A phenylalanine on a loop of the target offers a broad, greasy ring, and two helices of the starting binder gather around it. The target is a [ribosomal protein bS18]-alanine N-acetyltransferase from Erysipelotrichaceae, and the binder is an 84-residue miniprotein. Every structure and binding outcome here is a prediction, with no experiment behind it.

Target sequence: MIIREMELNDLSEVFEIEKSIFSSYWSISDYRYELIENPYSKYYILEENNRVIGYVGYWITFDIAQITTIGILKEYQGKGYSNNLMKKVIEDVNKSKCENISLEVRVSNKTAISLYEKYGFQIVNIRKSYYSDNHEDAYLMVKPLGENL

Starting binder: EGARLPREDRPYMYRLGALWRRVYPELRRASEGEVPALRARLRREALRIHAEYGGDPAWGRSQIRHLLRQFDADAARFAREAAQ

The binder's N-terminal loop runs along target strands, while its first and third helices flank that ring, the target's Phe62. Each trial changes binder residues in the parent sequence, meaning the best design so far.

## Trial 1: Leu5, Asp9, Leu16

Glutamine goes in place of Leu5, glutamate in place of Asp9 and isoleucine in place of Leu16. Loop residue Leu5 rests on target Trp59 and Thr68; in the first helix, Asp9 pairs with target Arg127 and Leu16 touches target Phe62.

Predicted affinity decreases sharply, and no reliable complex emerges. A polar amide may suit Leu5's hydrophobic seat poorly, though any of the changes could be responsible.

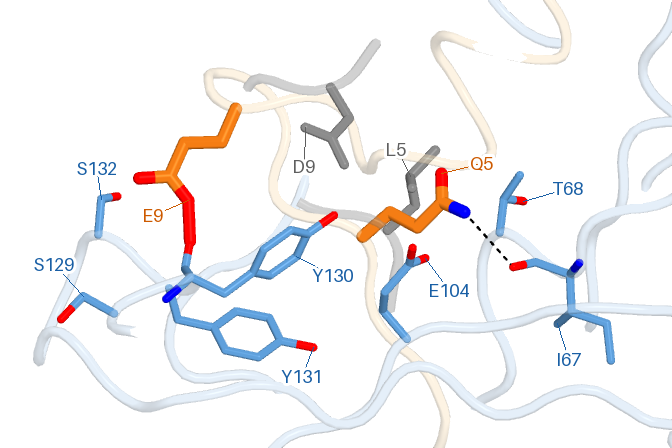
Glutamine at 5 and glutamate at 9 near target Thr68, Glu104 and Tyr130, with old side chains gray, new ones orange and target residues blue. In every panel, a dashed line is a polar contact in that particular model; only those that persist from model to model count as bonds in the text.

## Trial 2: Ala3, Leu5, Leu67

This trial puts methionine in place of Ala3, isoleucine in place of Leu5 and glutamine in place of Leu67. Ala3 nestles against target Leu103, Leu5 against target Trp59, and Leu67, in the third helix, against target Phe62.

The variant is expected to be a much weaker binder. Its placement is uncertain, so crowding in the loop and lost hydrophobic contact at 67 are only possibilities.

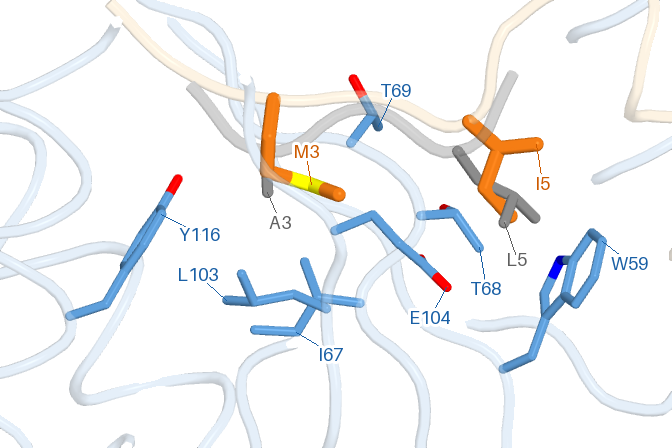
Methionine at 3 and isoleucine at 5 with target Trp59, Thr68 and Leu103.

## Trial 3: Leu5, Gly17, Arg21

The changes are threonine in place of Leu5, aspartate in place of Gly17 and valine in place of Arg21. Leu5's backbone hydrogen-bonds to target Trp26 and Thr68. In the first helix, Gly17's backbone bonds to target Tyr40, and Arg21 lies across target Pro39 and Tyr40.

A large decrease in predicted affinity follows, with no dependable pose. Threonine offers less nonpolar surface than leucine, and aspartate and valine both favor helices less than arginine does, so several causes are plausible.

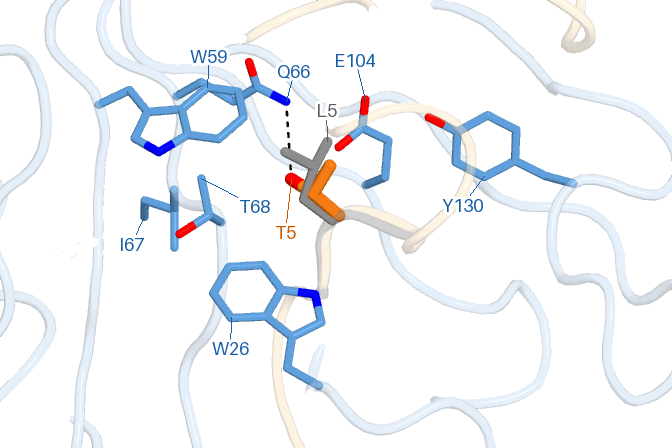
Threonine at 5 with target Trp26, Trp59 and Thr68.

## Trial 4: Tyr14

Arginine in place of Tyr14 is the only change. This first-helix tyrosine leans on target Tyr33.

Predicted affinity decreases. Arginine still touches Tyr33 and adds a hydrogen bond to it, while binder Arg4 trades a backbone bond with target Glu104 for one with target Tyr130. A rigid ring probably partners Tyr33 better than a flexible, charged chain.

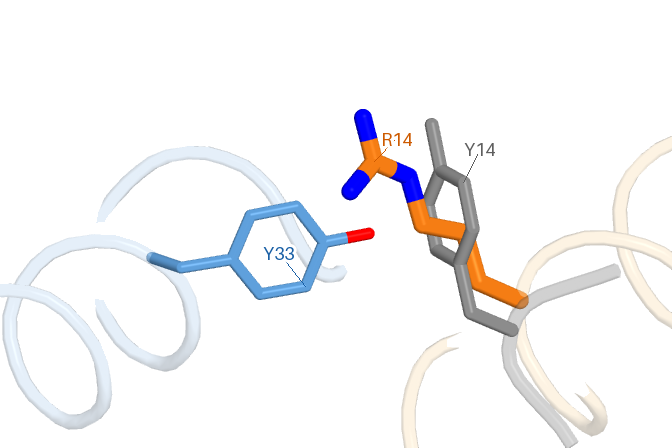
Arginine at 14 beside target Tyr33.

## Trial 5: Pro6, Asp56, Gln70

Here the binder has arginine in place of Pro6, isoleucine in place of Asp56 and phenylalanine in place of Gln70. Pro6 touches target Tyr130, loop residue Asp56 pairs with target Arg127, and third-helix Gln70 contacts target Phe62 and the backbone of Asp63.

A weaker binder is expected. The model settles on no clear arrangement, leaving the cause open.

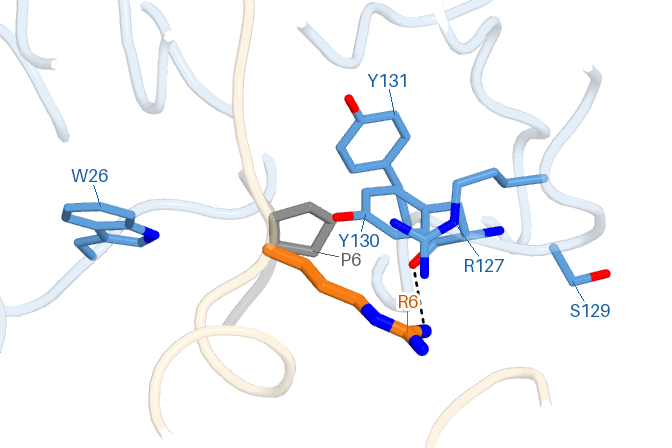
Arginine at 6 near target Trp26, Arg127 and Tyr130.

## Trial 6: Ala3, Leu5, Met13

Three side chains grow: leucine in place of Ala3, tyrosine in place of Leu5 and phenylalanine in place of Met13. Ala3 meets target Leu103, while Leu5 and first-helix Met13 both meet target Trp59.

Predicted affinity decreases steeply, and the docking is unreliable. The added bulk may keep the loop from reaching its backbone partners.

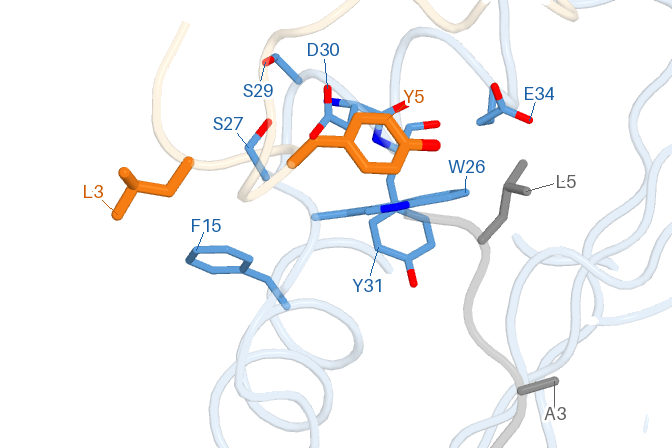
Leucine at 3 and tyrosine at 5, laid onto the parent's pose, with target Trp26, Asp30 and Tyr31.

## Trial 7: Met13

Tyrosine stands in place of Met13, whose flexible chain lies against target Trp59.

This design is expected to be a far weaker binder, and it has no trustworthy pose. This parent sequence appears to accommodate the ring poorly, but no contacts are available to show why.

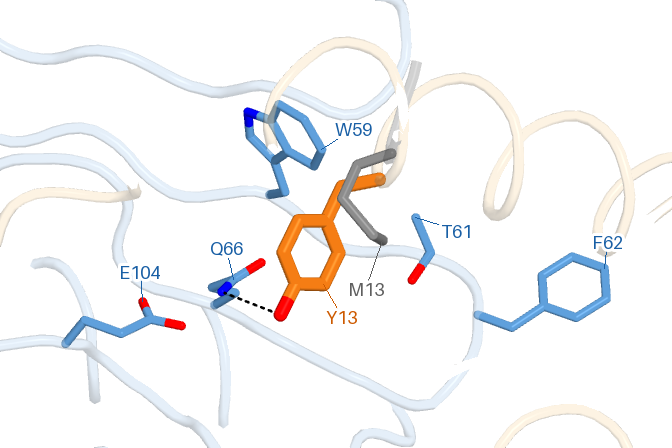
Tyrosine at 13 with target Trp59, Thr61 and Phe62.

## Trial 8: Asp9, Tyr53, Leu67

The variant carries arginine in place of Asp9, tryptophan in place of Tyr53 and serine in place of Leu67. Asp9 and loop residue Tyr53 both engage target Arg127; Leu67 covers target Phe62.

Again predicted affinity decreases greatly, without a credible complex. Arginine at 9 could repel Arg127, tryptophan lacks Tyr53's hydroxyl, and serine offers Phe62 little surface, so each may contribute.

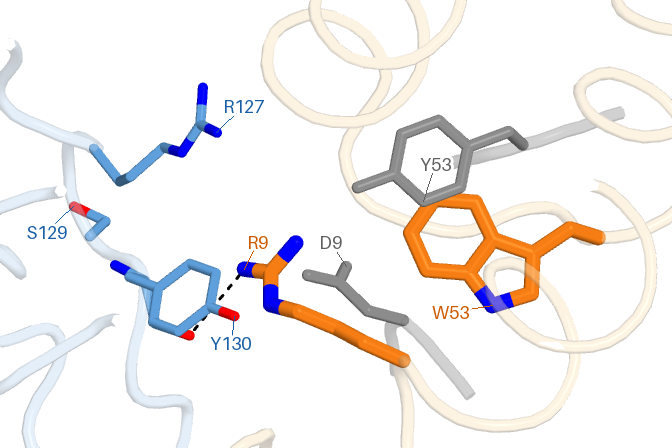
Arginine at 9 and tryptophan at 53 near target Arg127 and Tyr130.

## Trial 9: Leu5, Glu8, Leu16

Phenylalanine comes in place of Leu5, tyrosine in place of Glu8 and glycine in place of Leu16. The leucines contact target Trp59 and Phe62 respectively, whereas Glu8 only grazes target Ser132.

The expected result is a much weaker binder with an unresolved position. Phenylalanine may overfill Leu5's space, and glycine both removes a contact and tends to loosen helices.

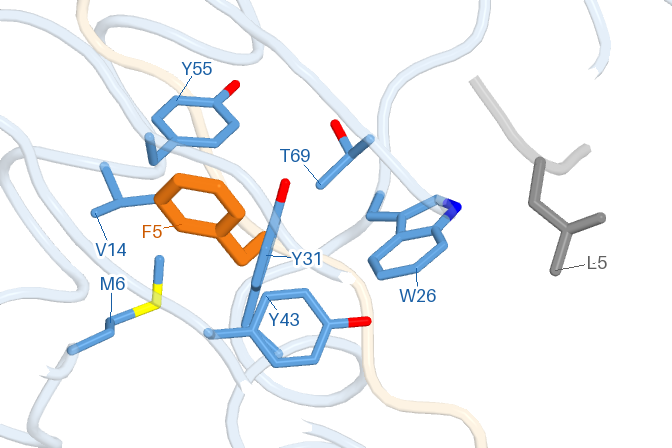
Phenylalanine at 5, laid onto the parent's pose, with target Trp26, Tyr31 and Thr69.

## Trial 10: Glu1, Pro6, Arg28

This trial tests glutamine in place of Glu1, serine in place of Pro6 and glutamate in place of Arg28. Glu1 touches target Phe22 and forms a salt bridge with target Arg106. Pro6 rests on target Tyr130, and first-helix Arg28 has no lasting target contact.

Predicted affinity increases substantially, making this the parent sequence. Gln1 keeps the Phe22 contact without the salt bridge, Ser6 adds a backbone hydrogen bond to Tyr130, and Glu28 stays clear of the target. Binder Arg4 gains contact with target Tyr131, while binder Asp56 loses target Arg127. Serine has the backbone NH that proline lacks and may let the loop settle better, but the credit cannot be divided among the changes.

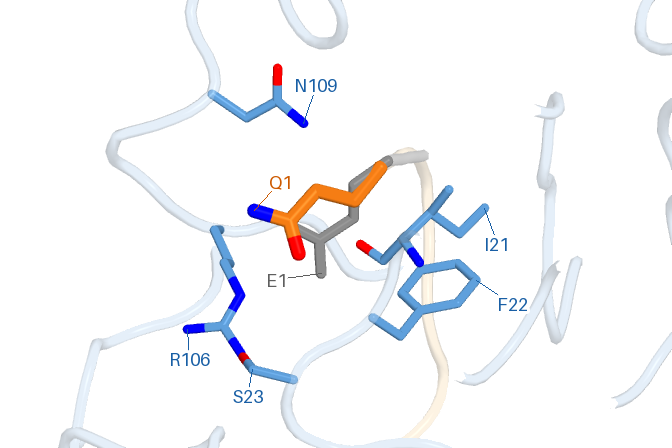
Glutamine at 1 with target Phe22, Arg106 and Asn109.

## Trial 11: Met13

The new parent sequence receives tyrosine in place of Met13, which still touches target Trp59.

Predicted affinity decreases by a wide margin. The ring reaches target Trp59 and Gln66, but binder His66 loses its hold on target Phe62 and Asp63. In this setting, tyrosine may displace the third helix.

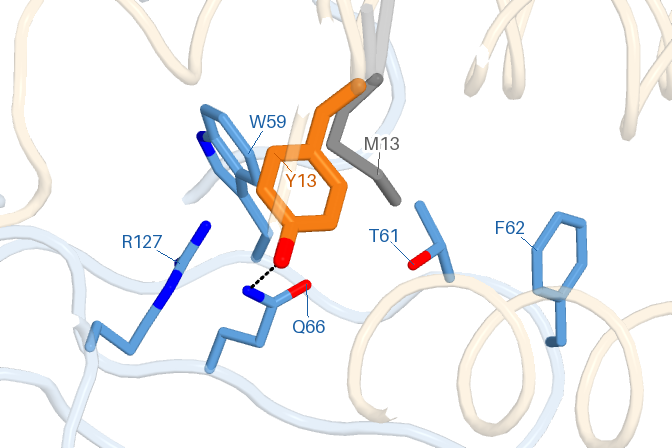
Tyrosine at 13 with target Trp59, Phe62 and Gln66.

## Trial 12: Gly17

Isoleucine goes in place of Gly17, which meets target Tyr40 only through its backbone.

The variant is expected to be a stronger binder and becomes the parent sequence. Ile17 fits against target Tyr40 and Thr61; binder Met13 also reaches Thr61, and binder Gln63 hydrogen-bonds to target Gln66. The nonpolar side chain probably fills space that glycine leaves empty.

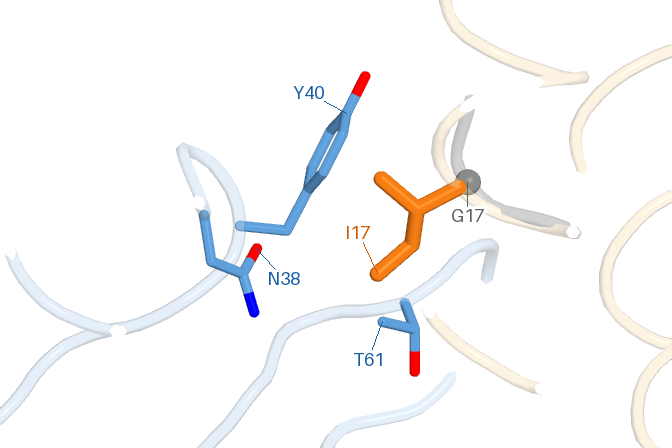
Isoleucine at 17 with target Asn38, Tyr40 and Thr61.

## Trial 13: Met13

With Ile17 present, the change is once more tyrosine in place of Met13, now in contact with target Trp59 and Thr61.

Predicted affinity is essentially unchanged, and methionine stays. Tyrosine keeps both contacts, and binder His66 holds its place, although binder Leu16 leaves target Phe62. Ile17, one helical turn away, may steady the interface enough to tolerate the ring. A change's effect can depend on its neighbors.

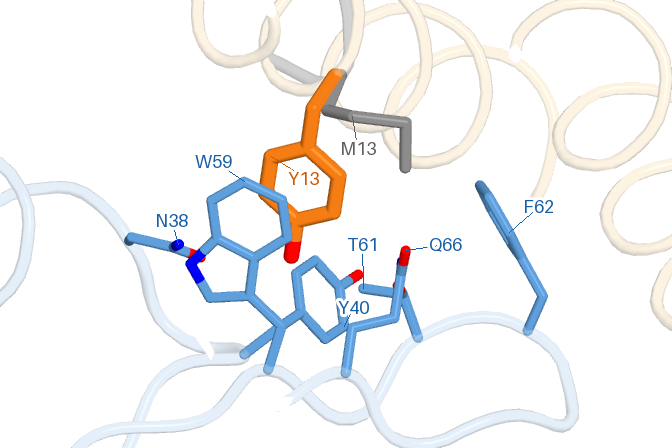
Tyrosine at 13 with target Tyr40, Trp59 and Thr61.

## Trial 14: Gln1, Arg4, Arg21

The changes are lysine in place of Gln1, alanine in place of Arg4 and lysine in place of Arg21. Gln1 touches target Phe22, and Arg21 target Pro39 and Tyr40. Arg4 lies among target Phe22, Trp26 and Tyr131, pairing with Glu18 and hydrogen-bonding to Tyr31 and Thr69.

A far weaker binder is predicted. Lys1 and Ala4 merely brush the target, and Lys21 retains only Tyr40. Losing Arg4, whose long chain delivers a positive charge through an aromatic pocket, is the likeliest cause, though it is not tested alone.

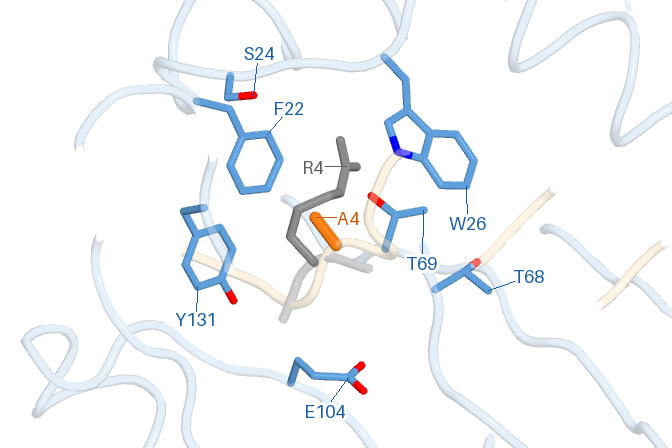
Alanine at 4 with target Phe22, Trp26 and Tyr131.

## Trial 15: Ser6, Tyr14, Ala76

This variant has threonine in place of Ser6, arginine in place of Tyr14 and arginine in place of Ala76. Ser6 hydrogen-bonds to target Tyr130, Tyr14 contacts target Tyr33 and Glu34, and third-helix Ala76 has no steady partner.

Predicted affinity decreases. Thr6 keeps only the backbone hydrogen bond, Arg14 exchanges the Glu34 bond for a salt bridge with target Asp30, and Arg76 finds no partner. As in trial 4, a new polar contact does not appear to make up for Tyr14's ring, though the other changes may contribute.

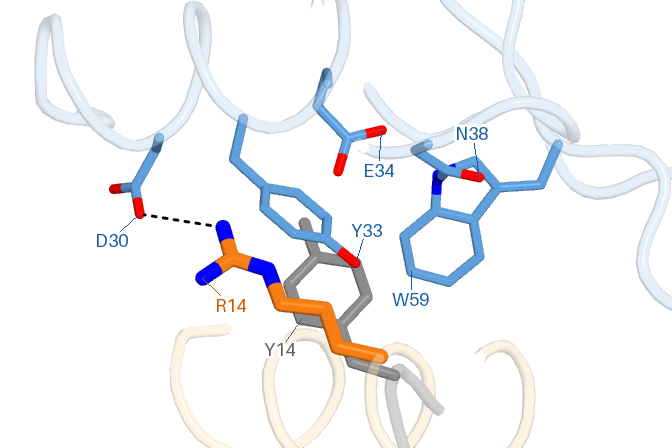
Arginine at 14 with target Asp30, Tyr33 and Glu34.

## Trial 16: Gln1, Ile17, Gln63

Three rings enter: tyrosine in place of Gln1, tyrosine in place of Ile17 and histidine in place of Gln63. Gln1 touches target Phe22, Ile17 target Tyr40 and Thr61, and third-helix Gln63 target Gln66.

The design is expected to be a weaker binder. Tyr1 moves toward target Ile72 and Ala112, Tyr17 spreads onto target Trp59 and Phe62, and His63 keeps the Gln66 bond. Binder Met13 and Leu16 both lose contacts, so the added bulk may displace useful neighbors.

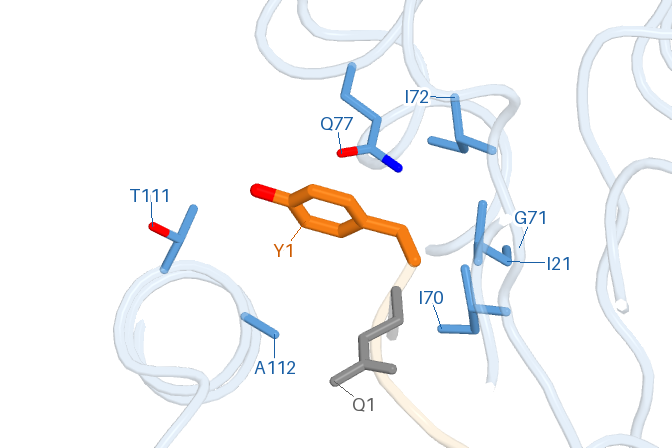
Tyrosine at 1 with target Ile72, Gln77 and Ala112.

## Trial 17: Leu67

Methionine is tried in place of Leu67, which sits against target Phe62.

Predicted affinity holds about level, so leucine remains. Methionine covers the same ring, suggesting that either nonpolar side chain can serve.

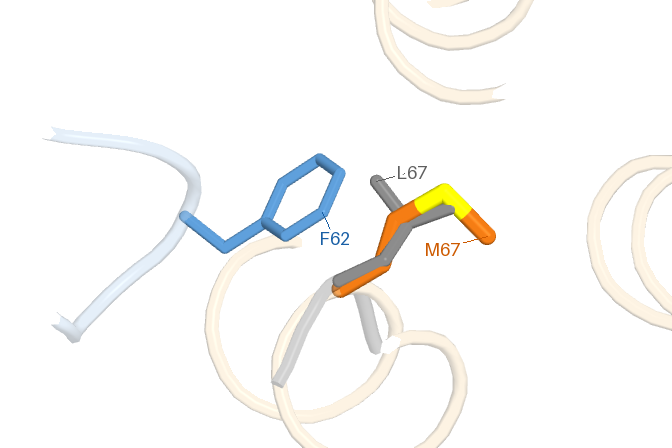
Methionine at 67 beside target Phe62.

## Trial 18: Gly2, Asp9, Tyr53

Proline goes in place of Gly2, glutamate in place of Asp9 and methionine in place of Tyr53. Gly2 bonds backbone to backbone with target Ile70, while Asp9 and Tyr53 hold target Arg127.

There is a large decrease in predicted affinity. Glu9 preserves aspartate's contacts, but Met53 lets go of the target. Pro2 touches target Phe22 and Ile70 without the backbone bond, and binder Arg4 loses bonds to target Tyr31 and Glu104. Proline's missing NH may upset the loop, with the loss of Tyr53 possibly adding to the cost.

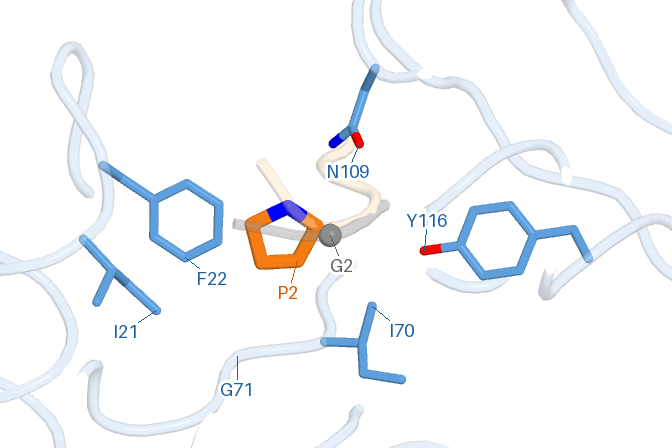
Proline at 2 with target Phe22, Ile70 and Asn109.

## Trial 19: Arg4, Glu8, Arg21

The binder takes serine in place of Arg4, serine in place of Glu8 and methionine in place of Arg21. Arg4 reaches target Glu18 through the aromatic pocket, Glu8 skims target Ser132, and Arg21 lies on target Pro39 and Tyr40.

Predicted affinity decreases. Met21 retains both contacts, and Ser8 makes no steady ones. Ser4 keeps backbone bonds and touches target Phe22 but loses the salt bridge and side-chain hydrogen bonds, again pointing to Arg4 as the probable cause.

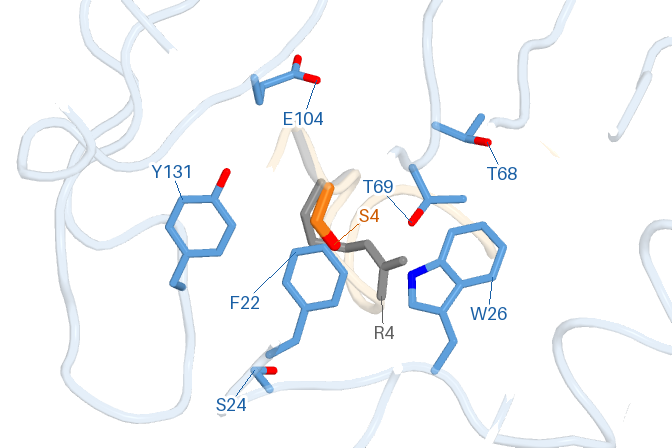
Serine at 4 with target Phe22, Trp26 and Glu104.

## What the target favors

The best design comes from trial 12 and carries Gln1, Ser6, Ile17 and Glu28. Its complex is modelled with confidence, and it is expected to be a much stronger binder than the starting design.

Final binder: QGARLSREDRPYMYRLIALWRRVYPELERASEGEVPALRARLRREALRIHAEYGGDPAWGRSQIRHLLRQFDADAARFAREAAQ

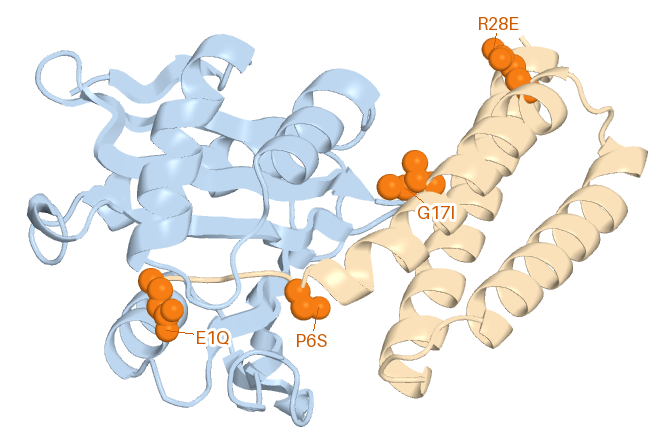
The whole final complex, with the target pale blue, the binder pale orange and side chains that differ from the start as orange spheres.

The predictions favor an N-terminal loop that hydrogen-bonds to the target through its backbone, with small residues at 2 and 3, arginine at 4 reaching target Glu18, leucine at 5 against target Trp59, and serine at 6 beside target Tyr130. Most evidence for these preferences comes from combined changes, so it is suggestive rather than decisive.

Single changes give firmer guidance on the helices. The models favor tyrosine over arginine at 14 against target Tyr33, and isoleucine over glycine at 17 against target Tyr40 and Thr61. Methionine is the safer choice at 13, where tyrosine is tolerated only with Ile17 present. Target Phe62 appears to want nonpolar cover from binder Leu16, Trp20 and leucine or methionine at 67, while target Arg127 is served by binder Asp9 and Tyr53.

The predictions disfavor variants with proline at 2, extra bulk at 3, a short side chain at 4, a replacement for Leu5 or a positive charge at 9. They also warn against adding rings simply to gain contacts, since a larger side chain can cost its neighbors theirs.